Interviewer: We start with a 70-residue minibinder against a tail protein from a viral metagenome.

The target is: MAIRPKKFDRGKVMSLGISASATLTKFNICYMDSGYLSAGAGGENEAEYVCLETVTDATAVDGSTKALVLPIDGTIVFEMLTGTTPVQATHVGNDYDLADAASIDLTATTDKVFHIDRIVNATDKLVEGRFNKPAIA

The starting binder is: SLSYKETEKVIKKNWPIIADALDKYFGLDKKKLSLSDSRDLRIAIAFHDLLAEDIRKEGDDEKFAAIVNA

Modelled complex:
Amino acid sequence: MAIRPKKFDRGKVMSLGISASATLTKFNICYMDSGYLSAGAGGENEAEYVCLETVTDATAVDGSTKALVLPIDGTIVFEMLTGTTPVQATHVGNDYDLADAASIDLTATTDKVFHIDRIVNATDKLVEGRFNKPAIA
Amino acid sequence: SLSYKETEKVIKKNWPIIADALDKYFGLDKKKLSLSDSRDLRIAIAFHDLLAEDIRKEGDDEKFAAIVNA
């Protein structure tokens, strides 16, 4: 399962240090934990970046391994899996929680992390939208 | 799947296809992309598998073969 970044400025791509012994998964969310990147699991405060590289830090030293990331700044468009079938009149234009590090839960509206702009393919359970939280540098 | 070095080789060999796909599928202005920019090369490497998937879905077998074979 992967987040597909769409319609972004290449200048927003960053190379940031990862936490000691962390593993980041390509096209999953990640977040800063005490100054270094940790893998996200779908929590509302974990959607700070999308990791562009699968990396594992083998050094056990904070920041020695770096990963390319794309900041979640509210302007970058993403394609996301919804787990269940999206419906135009019900879901488009509304905000939902993440189900995990790479997908949306259409039944959950507590955190309202992701805004759905359109359905890409309802049968494939694909939507397009943007995260509501701006990037924090 | 291709190794990092194999992917880099394919990208360099097929840059017009790669840059066009990055522009078409991800909105990266191809006129601003350059192989001499190490960040642009790393971005192309990172997105290579998504580019291949999108090209395959559009049925362009020649472009697909060009970017998945070292």

How does it sit?

Designer: Every structure and outcome here is computed, with no experiment to confirm it. The binder's second helix supplies most of the interface. Its Phe47 nestles among target Pro5, Phe8, Phe27 and Leu52, flanked by binder Ile43, Ala46 and Leu50. Binder Asp37 and Asp40 form salt bridges with target Arg10, while Phe26, on the binder's first helix, lies along target Arg4 to Lys7. This design is the current lead.

Interviewer: Will mutating the binder's aspartate 40 to asparagine and isoleucine 43 to tyrosine let it engage the target more strongly?

Designer: No, much less strongly, by prediction. Binder Asp40 pairs with target Arg10, and binder Ile43 rests against target Val13. Losing the charge or crowding the valine could each hurt, but the candidate has no reliable pose to examine.

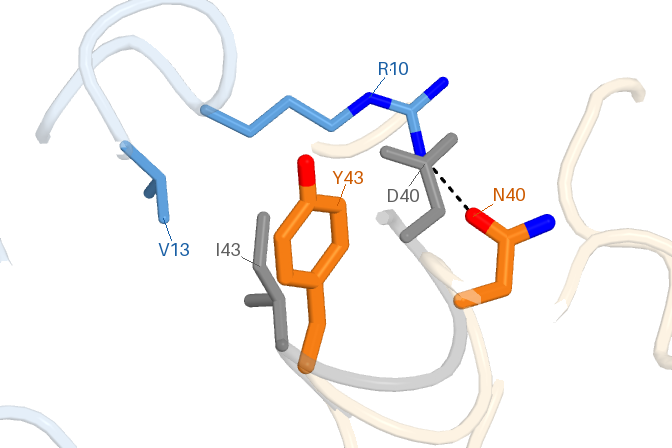
Aspartate 40 to asparagine and isoleucine 43 to tyrosine, with old side chains gray, new ones orange, and target Arg10 and Val13 blue. Only one of the repeated predictions is pictured each time, with dashes for its possible hydrogen bonds; the description keeps to bonds found in a majority of the models.

Interviewer: Do aspartate 40 to phenylalanine and isoleucine 43 to leucine make the association less stable?

Designer: Yes, the modelled association becomes less stable, and the binder's placement is uncertain. Leucine stays hydrophobic but changes the shape offered to target Val13, while phenylalanine cannot form a salt bridge with target Arg10. Either may contribute.

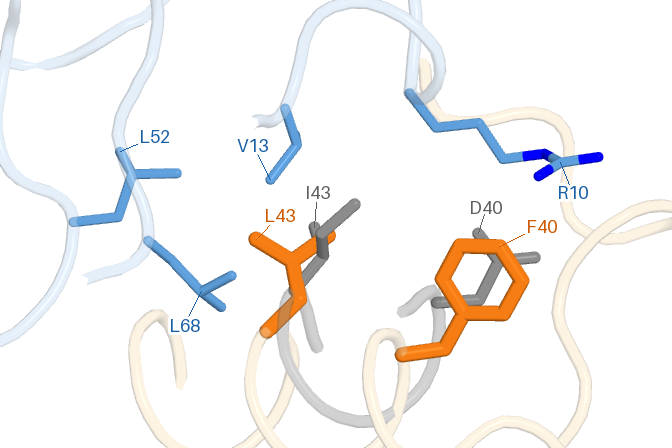
Aspartate 40 to phenylalanine and isoleucine 43 to leucine, with target Arg10, Val13, Leu52 and Leu68.

Interviewer: Should I expect aspartate 40 to tyrosine and alanine 46 to glutamine to leave binding intact, or change it?

Designer: Expect a large change for the worse. No dependable pose emerges. The charge facing target Arg10 is again removed. Binder Ala46 sits against target Leu52 and makes a backbone hydrogen bond to target Lys26, so glutamine may be too long there.

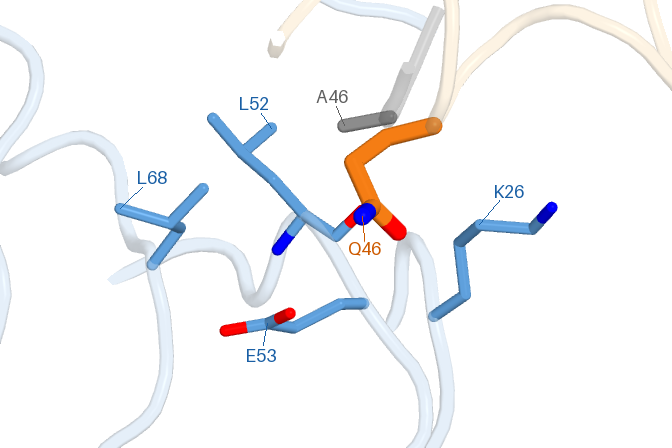
Alanine 46 to glutamine, with target Lys26, Leu52, Glu53 and Leu68.

Interviewer: Do aspartate 37 to asparagine and phenylalanine 47 to arginine weaken the interaction?

Designer: Yes, the predicted interaction weakens greatly, leaving no trustworthy arrangement. One mutation neutralizes a partner of target Arg10. The other puts a charge where binder Phe47 fills a hydrophobic patch, which is plausibly costly, though this pair cannot separate the effects.

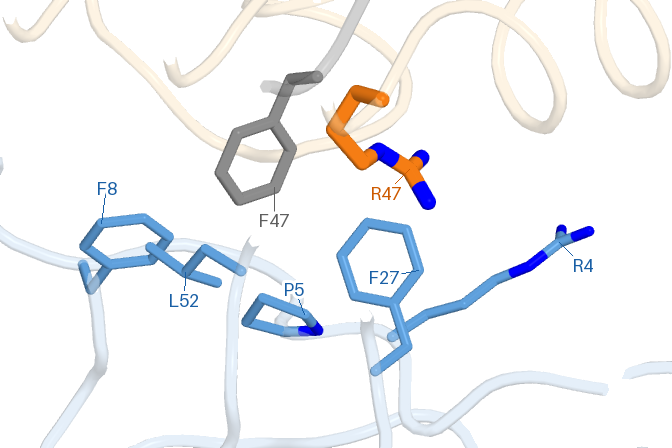
Phenylalanine 47 to arginine, with target Pro5, Phe8, Phe27 and Leu52.

Interviewer: How does the candidate with tyrosine 25 to tryptophan and glutamate 53 to glutamine stack up against the current lead?

Designer: Roughly level in predicted binding, so the lead stays. Binder Tyr25's backbone hydrogen bond to target Lys6 gives way to a tryptophan that only grazes target Arg4 and Lys6. Binder Glu53's salt bridge to target Arg4 disappears, as does binder Asp49's to target Lys26, suggesting that neither is essential.

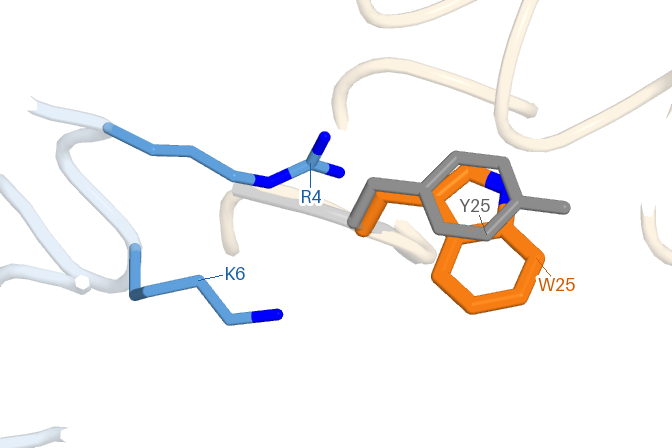
Tyrosine 25 to tryptophan, with target Arg4 and Lys6.

Interviewer: Classify the effect of leucine 28 to tryptophan and arginine 39 to isoleucine on affinity: enhancing, neutral or detrimental?

Designer: Enhancing, in the prediction, and this becomes the current lead. Binder Trp28 keeps leucine's contacts with target Phe8 and Arg10, reaches target Asp9, and hydrogen bonds to the Phe8 backbone. Binder Ile39 gives up arginine's hydrogen bond and packing with target Val13 to lie against target Arg10 and Leu68. Either mutation could explain the gain.

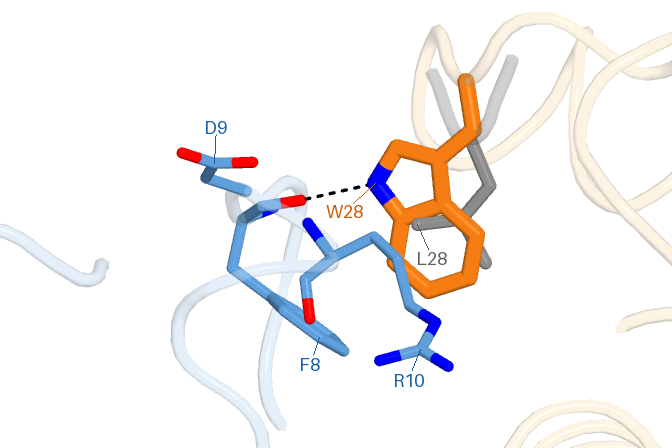
Leucine 28 to tryptophan, with the old binder laid onto the new pose beside target Phe8, Asp9 and Arg10.

Interviewer: Will tryptophan 28 to tyrosine and arginine 42 to glutamine let the binder engage more strongly?

Designer: No, the prediction is far weaker engagement, with no settled placement. Tyrosine may not reproduce tryptophan's fit along target Phe8 to Arg10. Binder Arg42 touches target Leu68 and forms a salt bridge with target Glu53, which neutral glutamine cannot do.

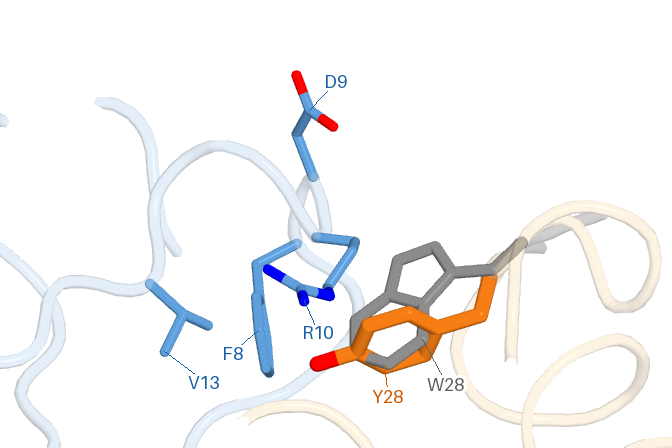
Tryptophan 28 to tyrosine, laid onto the earlier pose beside target Phe8, Asp9 and Arg10.

Interviewer: Do aspartate 37 to glutamine and aspartate 40 to glutamine make the association less stable?

Designer: Yes, far less stable as computed, and the pose is unresolved. Both binder aspartates pair with target Arg10. Glutamines can hydrogen bond but are longer and uncharged, so I infer that this arginine needs some negative charge nearby.

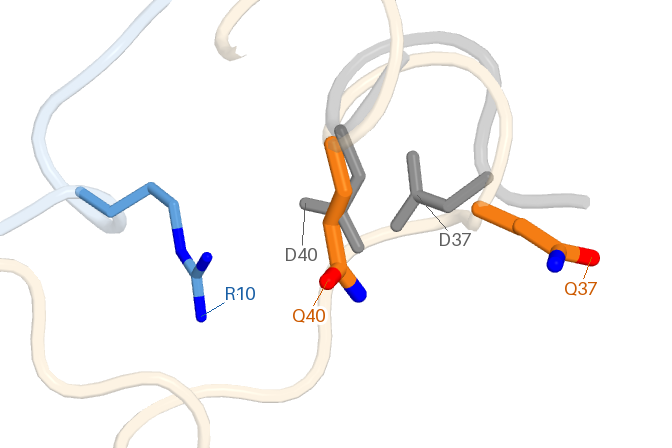
Aspartates 37 and 40 to glutamine, with target Arg10.

Interviewer: Should I expect tryptophan 28 to leucine and serine 34 to lysine to leave binding intact, or change it?

Designer: Expect a change for the better, and both carry into the current lead. The restored binder Leu28 touches target Phe8 and Arg10, without tryptophan's extra contacts. Neither serine nor lysine at binder position 34 holds a steady contact. Elsewhere, binder Lys24 and Phe26 gain backbone hydrogen bonds to target Lys7 and Phe8 respectively, and Phe26 meets target Arg4. That adjustment may help, but its cause is unclear.

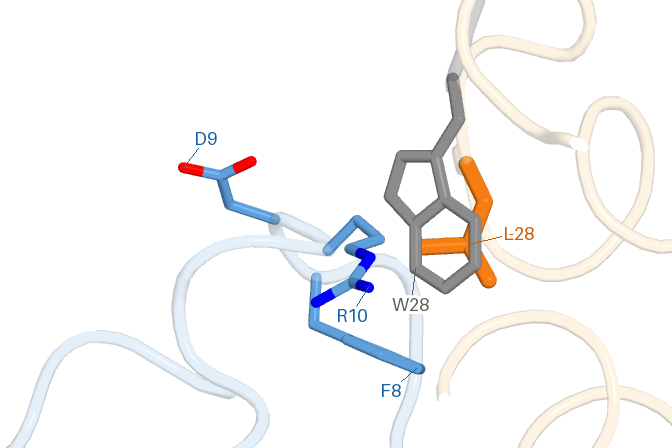
Tryptophan 28 to leucine, with target Phe8, Asp9 and Arg10.

Interviewer: Do arginine 42 to lysine and aspartate 49 to proline weaken the interaction?

Designer: Yes, the modelled interaction weakens sharply, with no credible pose. Lysine keeps the charge but may not match arginine's reach to target Glu53. Binder Asp49 only brushes target Lys26, yet proline there could distort the helix carrying most of the interface.

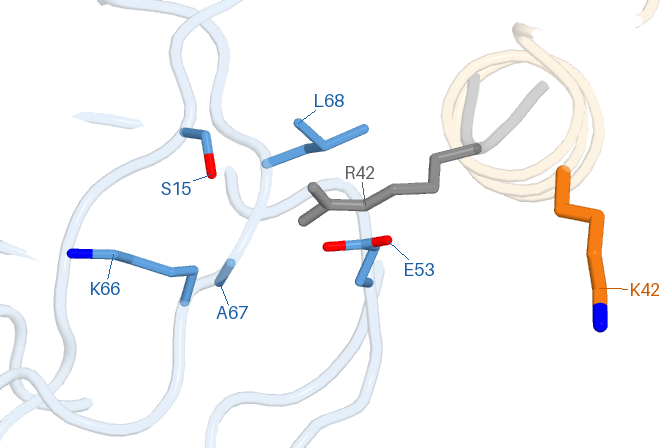
Arginine 42 to lysine, laid onto the earlier pose beside target Glu53 and Leu68.

Interviewer: How does arginine 42 to tryptophan with alanine 46 to isoleucine stack up against the current lead?

Designer: Far behind it on predicted binding, and its contacts cannot be assigned reliably. Tryptophan cannot keep the salt bridge to target Glu53, and branched isoleucine may crowd target Leu52 where alanine fits.

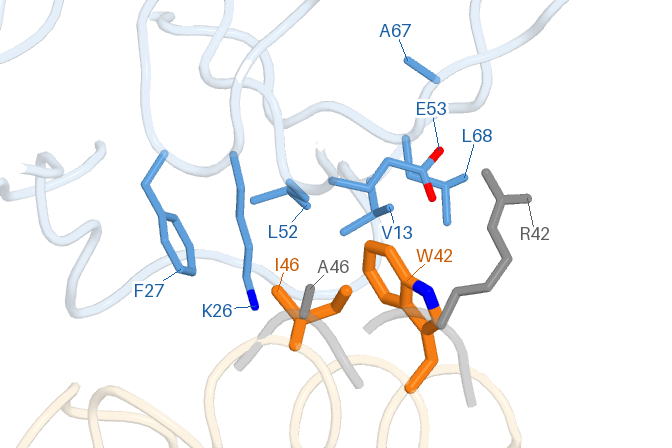
Arginine 42 to tryptophan and alanine 46 to isoleucine, with target Lys26, Leu52, Glu53 and Leu68.

Interviewer: Would you classify proline 16 to asparagine with aspartate 37 to asparagine as enhancing, neutral or detrimental?

Designer: Neutral for computed affinity, so neither is kept. Binder position 16 has no consistent target contact either way. Binder Asn37 replaces the salt bridge to target Arg10 with a hydrogen bond, apparently enough while binder Asp40 remains. That makes arginine at binder position 47 the likelier problem in the earlier Asn37 candidate.

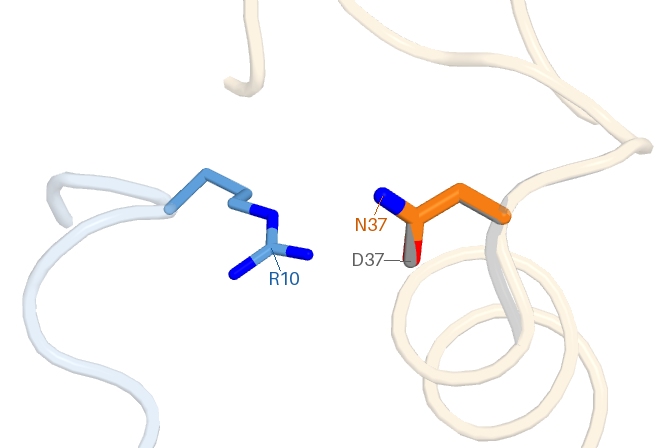
Aspartate 37 to asparagine, with target Arg10.

Interviewer: Will leucine 28 to alanine and isoleucine 39 to methionine let the binder engage more strongly?

Designer: No, much less strongly in the model. Binder Ala28 no longer reaches target Phe8 or Arg10, and binder Met39 keeps target Leu68 but loses Arg10. Backbone hydrogen bonds to target Lys7 and Phe8 also shift from binder Lys24 and Phe26 to Tyr25. Both mutations strip packing from that arginine, which may explain the drop.

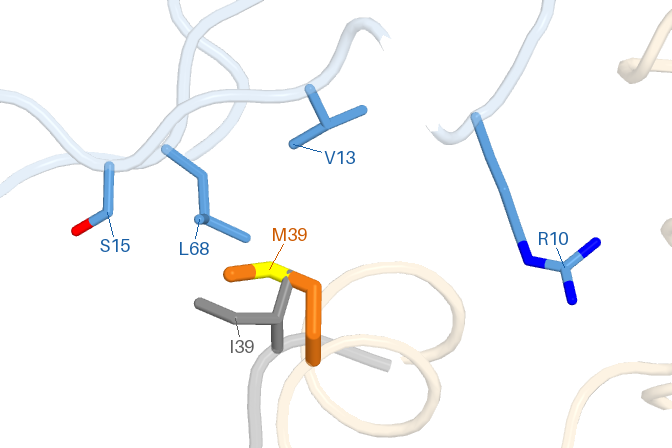
Isoleucine 39 to methionine, with target Arg10, Val13, Ser15 and Leu68.

Interviewer: Do isoleucine 39 to glutamine and aspartate 49 to tryptophan make the association less stable?

Designer: Yes, predicted stability falls a long way. Binder Gln39 touches target Val13 and Leu68 but leaves target Arg10, which also loses binder Ile43. Binder Trp49 finds no lasting partner, where aspartate skims target Lys26. Reduced nonpolar cover around the arginine is again a possible cause.

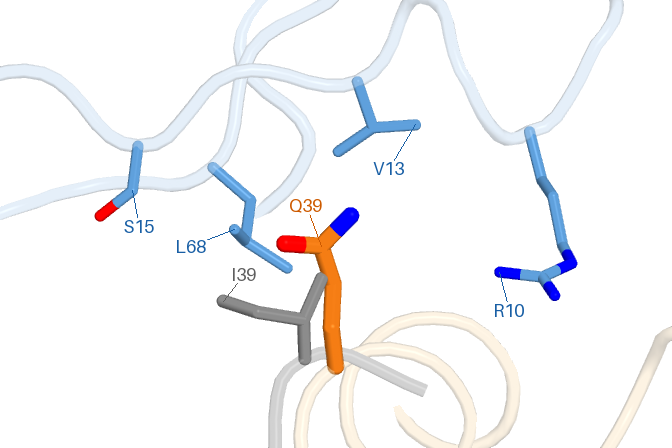
Isoleucine 39 to glutamine, with target Arg10, Val13, Ser15 and Leu68.

Interviewer: Should I expect aspartate 37 to asparagine and alanine 46 to tyrosine to leave binding intact, or change it?

Designer: Expect much worse binding, with no convincing pose. Because binder Asn37 is tolerated in another candidate from this lead, suspicion falls on the tyrosine. Its ring probably cannot fit where alanine sits against target Leu52 and Lys26.

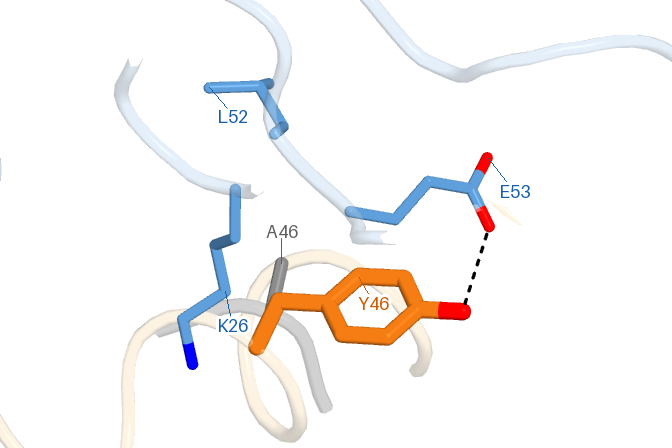
Alanine 46 to tyrosine, with target Lys26, Leu52 and Glu53.

Interviewer: Do phenylalanine 47 to leucine and histidine 48 to phenylalanine weaken the interaction?

Designer: No, the predicted interaction is essentially unaffected, and the lead stays. Binder Leu47 keeps target Phe8 and Phe27 while losing target Pro5 and Leu52. Binder position 48 makes no steady contact before or after. A smaller hydrophobic side chain seems sufficient for this patch.

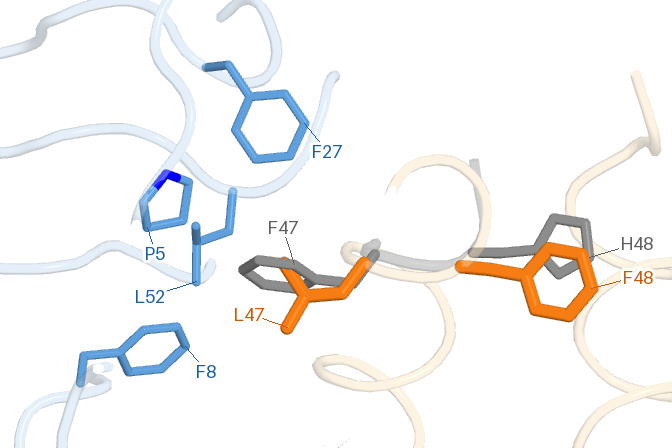
Phenylalanine 47 to leucine and histidine 48 to phenylalanine, with target Pro5, Phe8, Phe27 and Leu52.

Interviewer: Which design comes out best overall?

Designer: The one carrying serine 34 to lysine and arginine 39 to isoleucine, with binder position 28 back at leucine. Its predicted binding is far better than the starting design's, and its interface is modelled with confidence, though neither mutation is tested alone.

Its sequence is: SLSYKETEKVIKKNWPIIADALDKYFGLDKKKLKLSDSIDLRIAIAFHDLLAEDIRKEGDDEKFAAIVNA

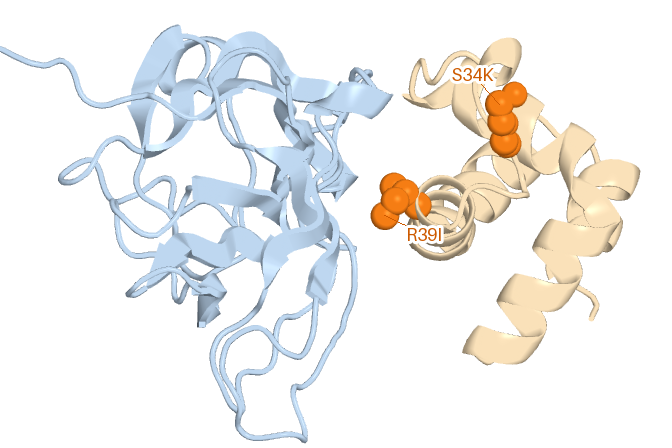
The final complex, with the target pale blue, the binder pale orange, and binder Lys34 and Ile39 as orange spheres.

Interviewer: What does this target want from a binder?

Designer: The predictions favor surrounding target Arg10 with both charge and nonpolar packing. On the binder, that means aspartate at 40, aspartate or asparagine at 37, leucine or tryptophan at 28, and isoleucines at 39 and 43. They also favor phenylalanine or leucine at binder position 47 against target Phe8 and Phe27, a small binder Ala46 beside target Leu52, and binder Arg42 facing target Glu53. Binder Lys24 and Phe26 add backbone hydrogen bonds, while binder Leu50 and Asp54 hold target Arg4, although those positions are never varied.

Since the mutations come in pairs, the cautions are inferences. On the binder, avoid neutralizing Asp40, replacing Arg42, enlarging Ala46, putting a charge at 47 or a proline in the second helix, and thinning the packing that positions 28 and 39 give target Arg10.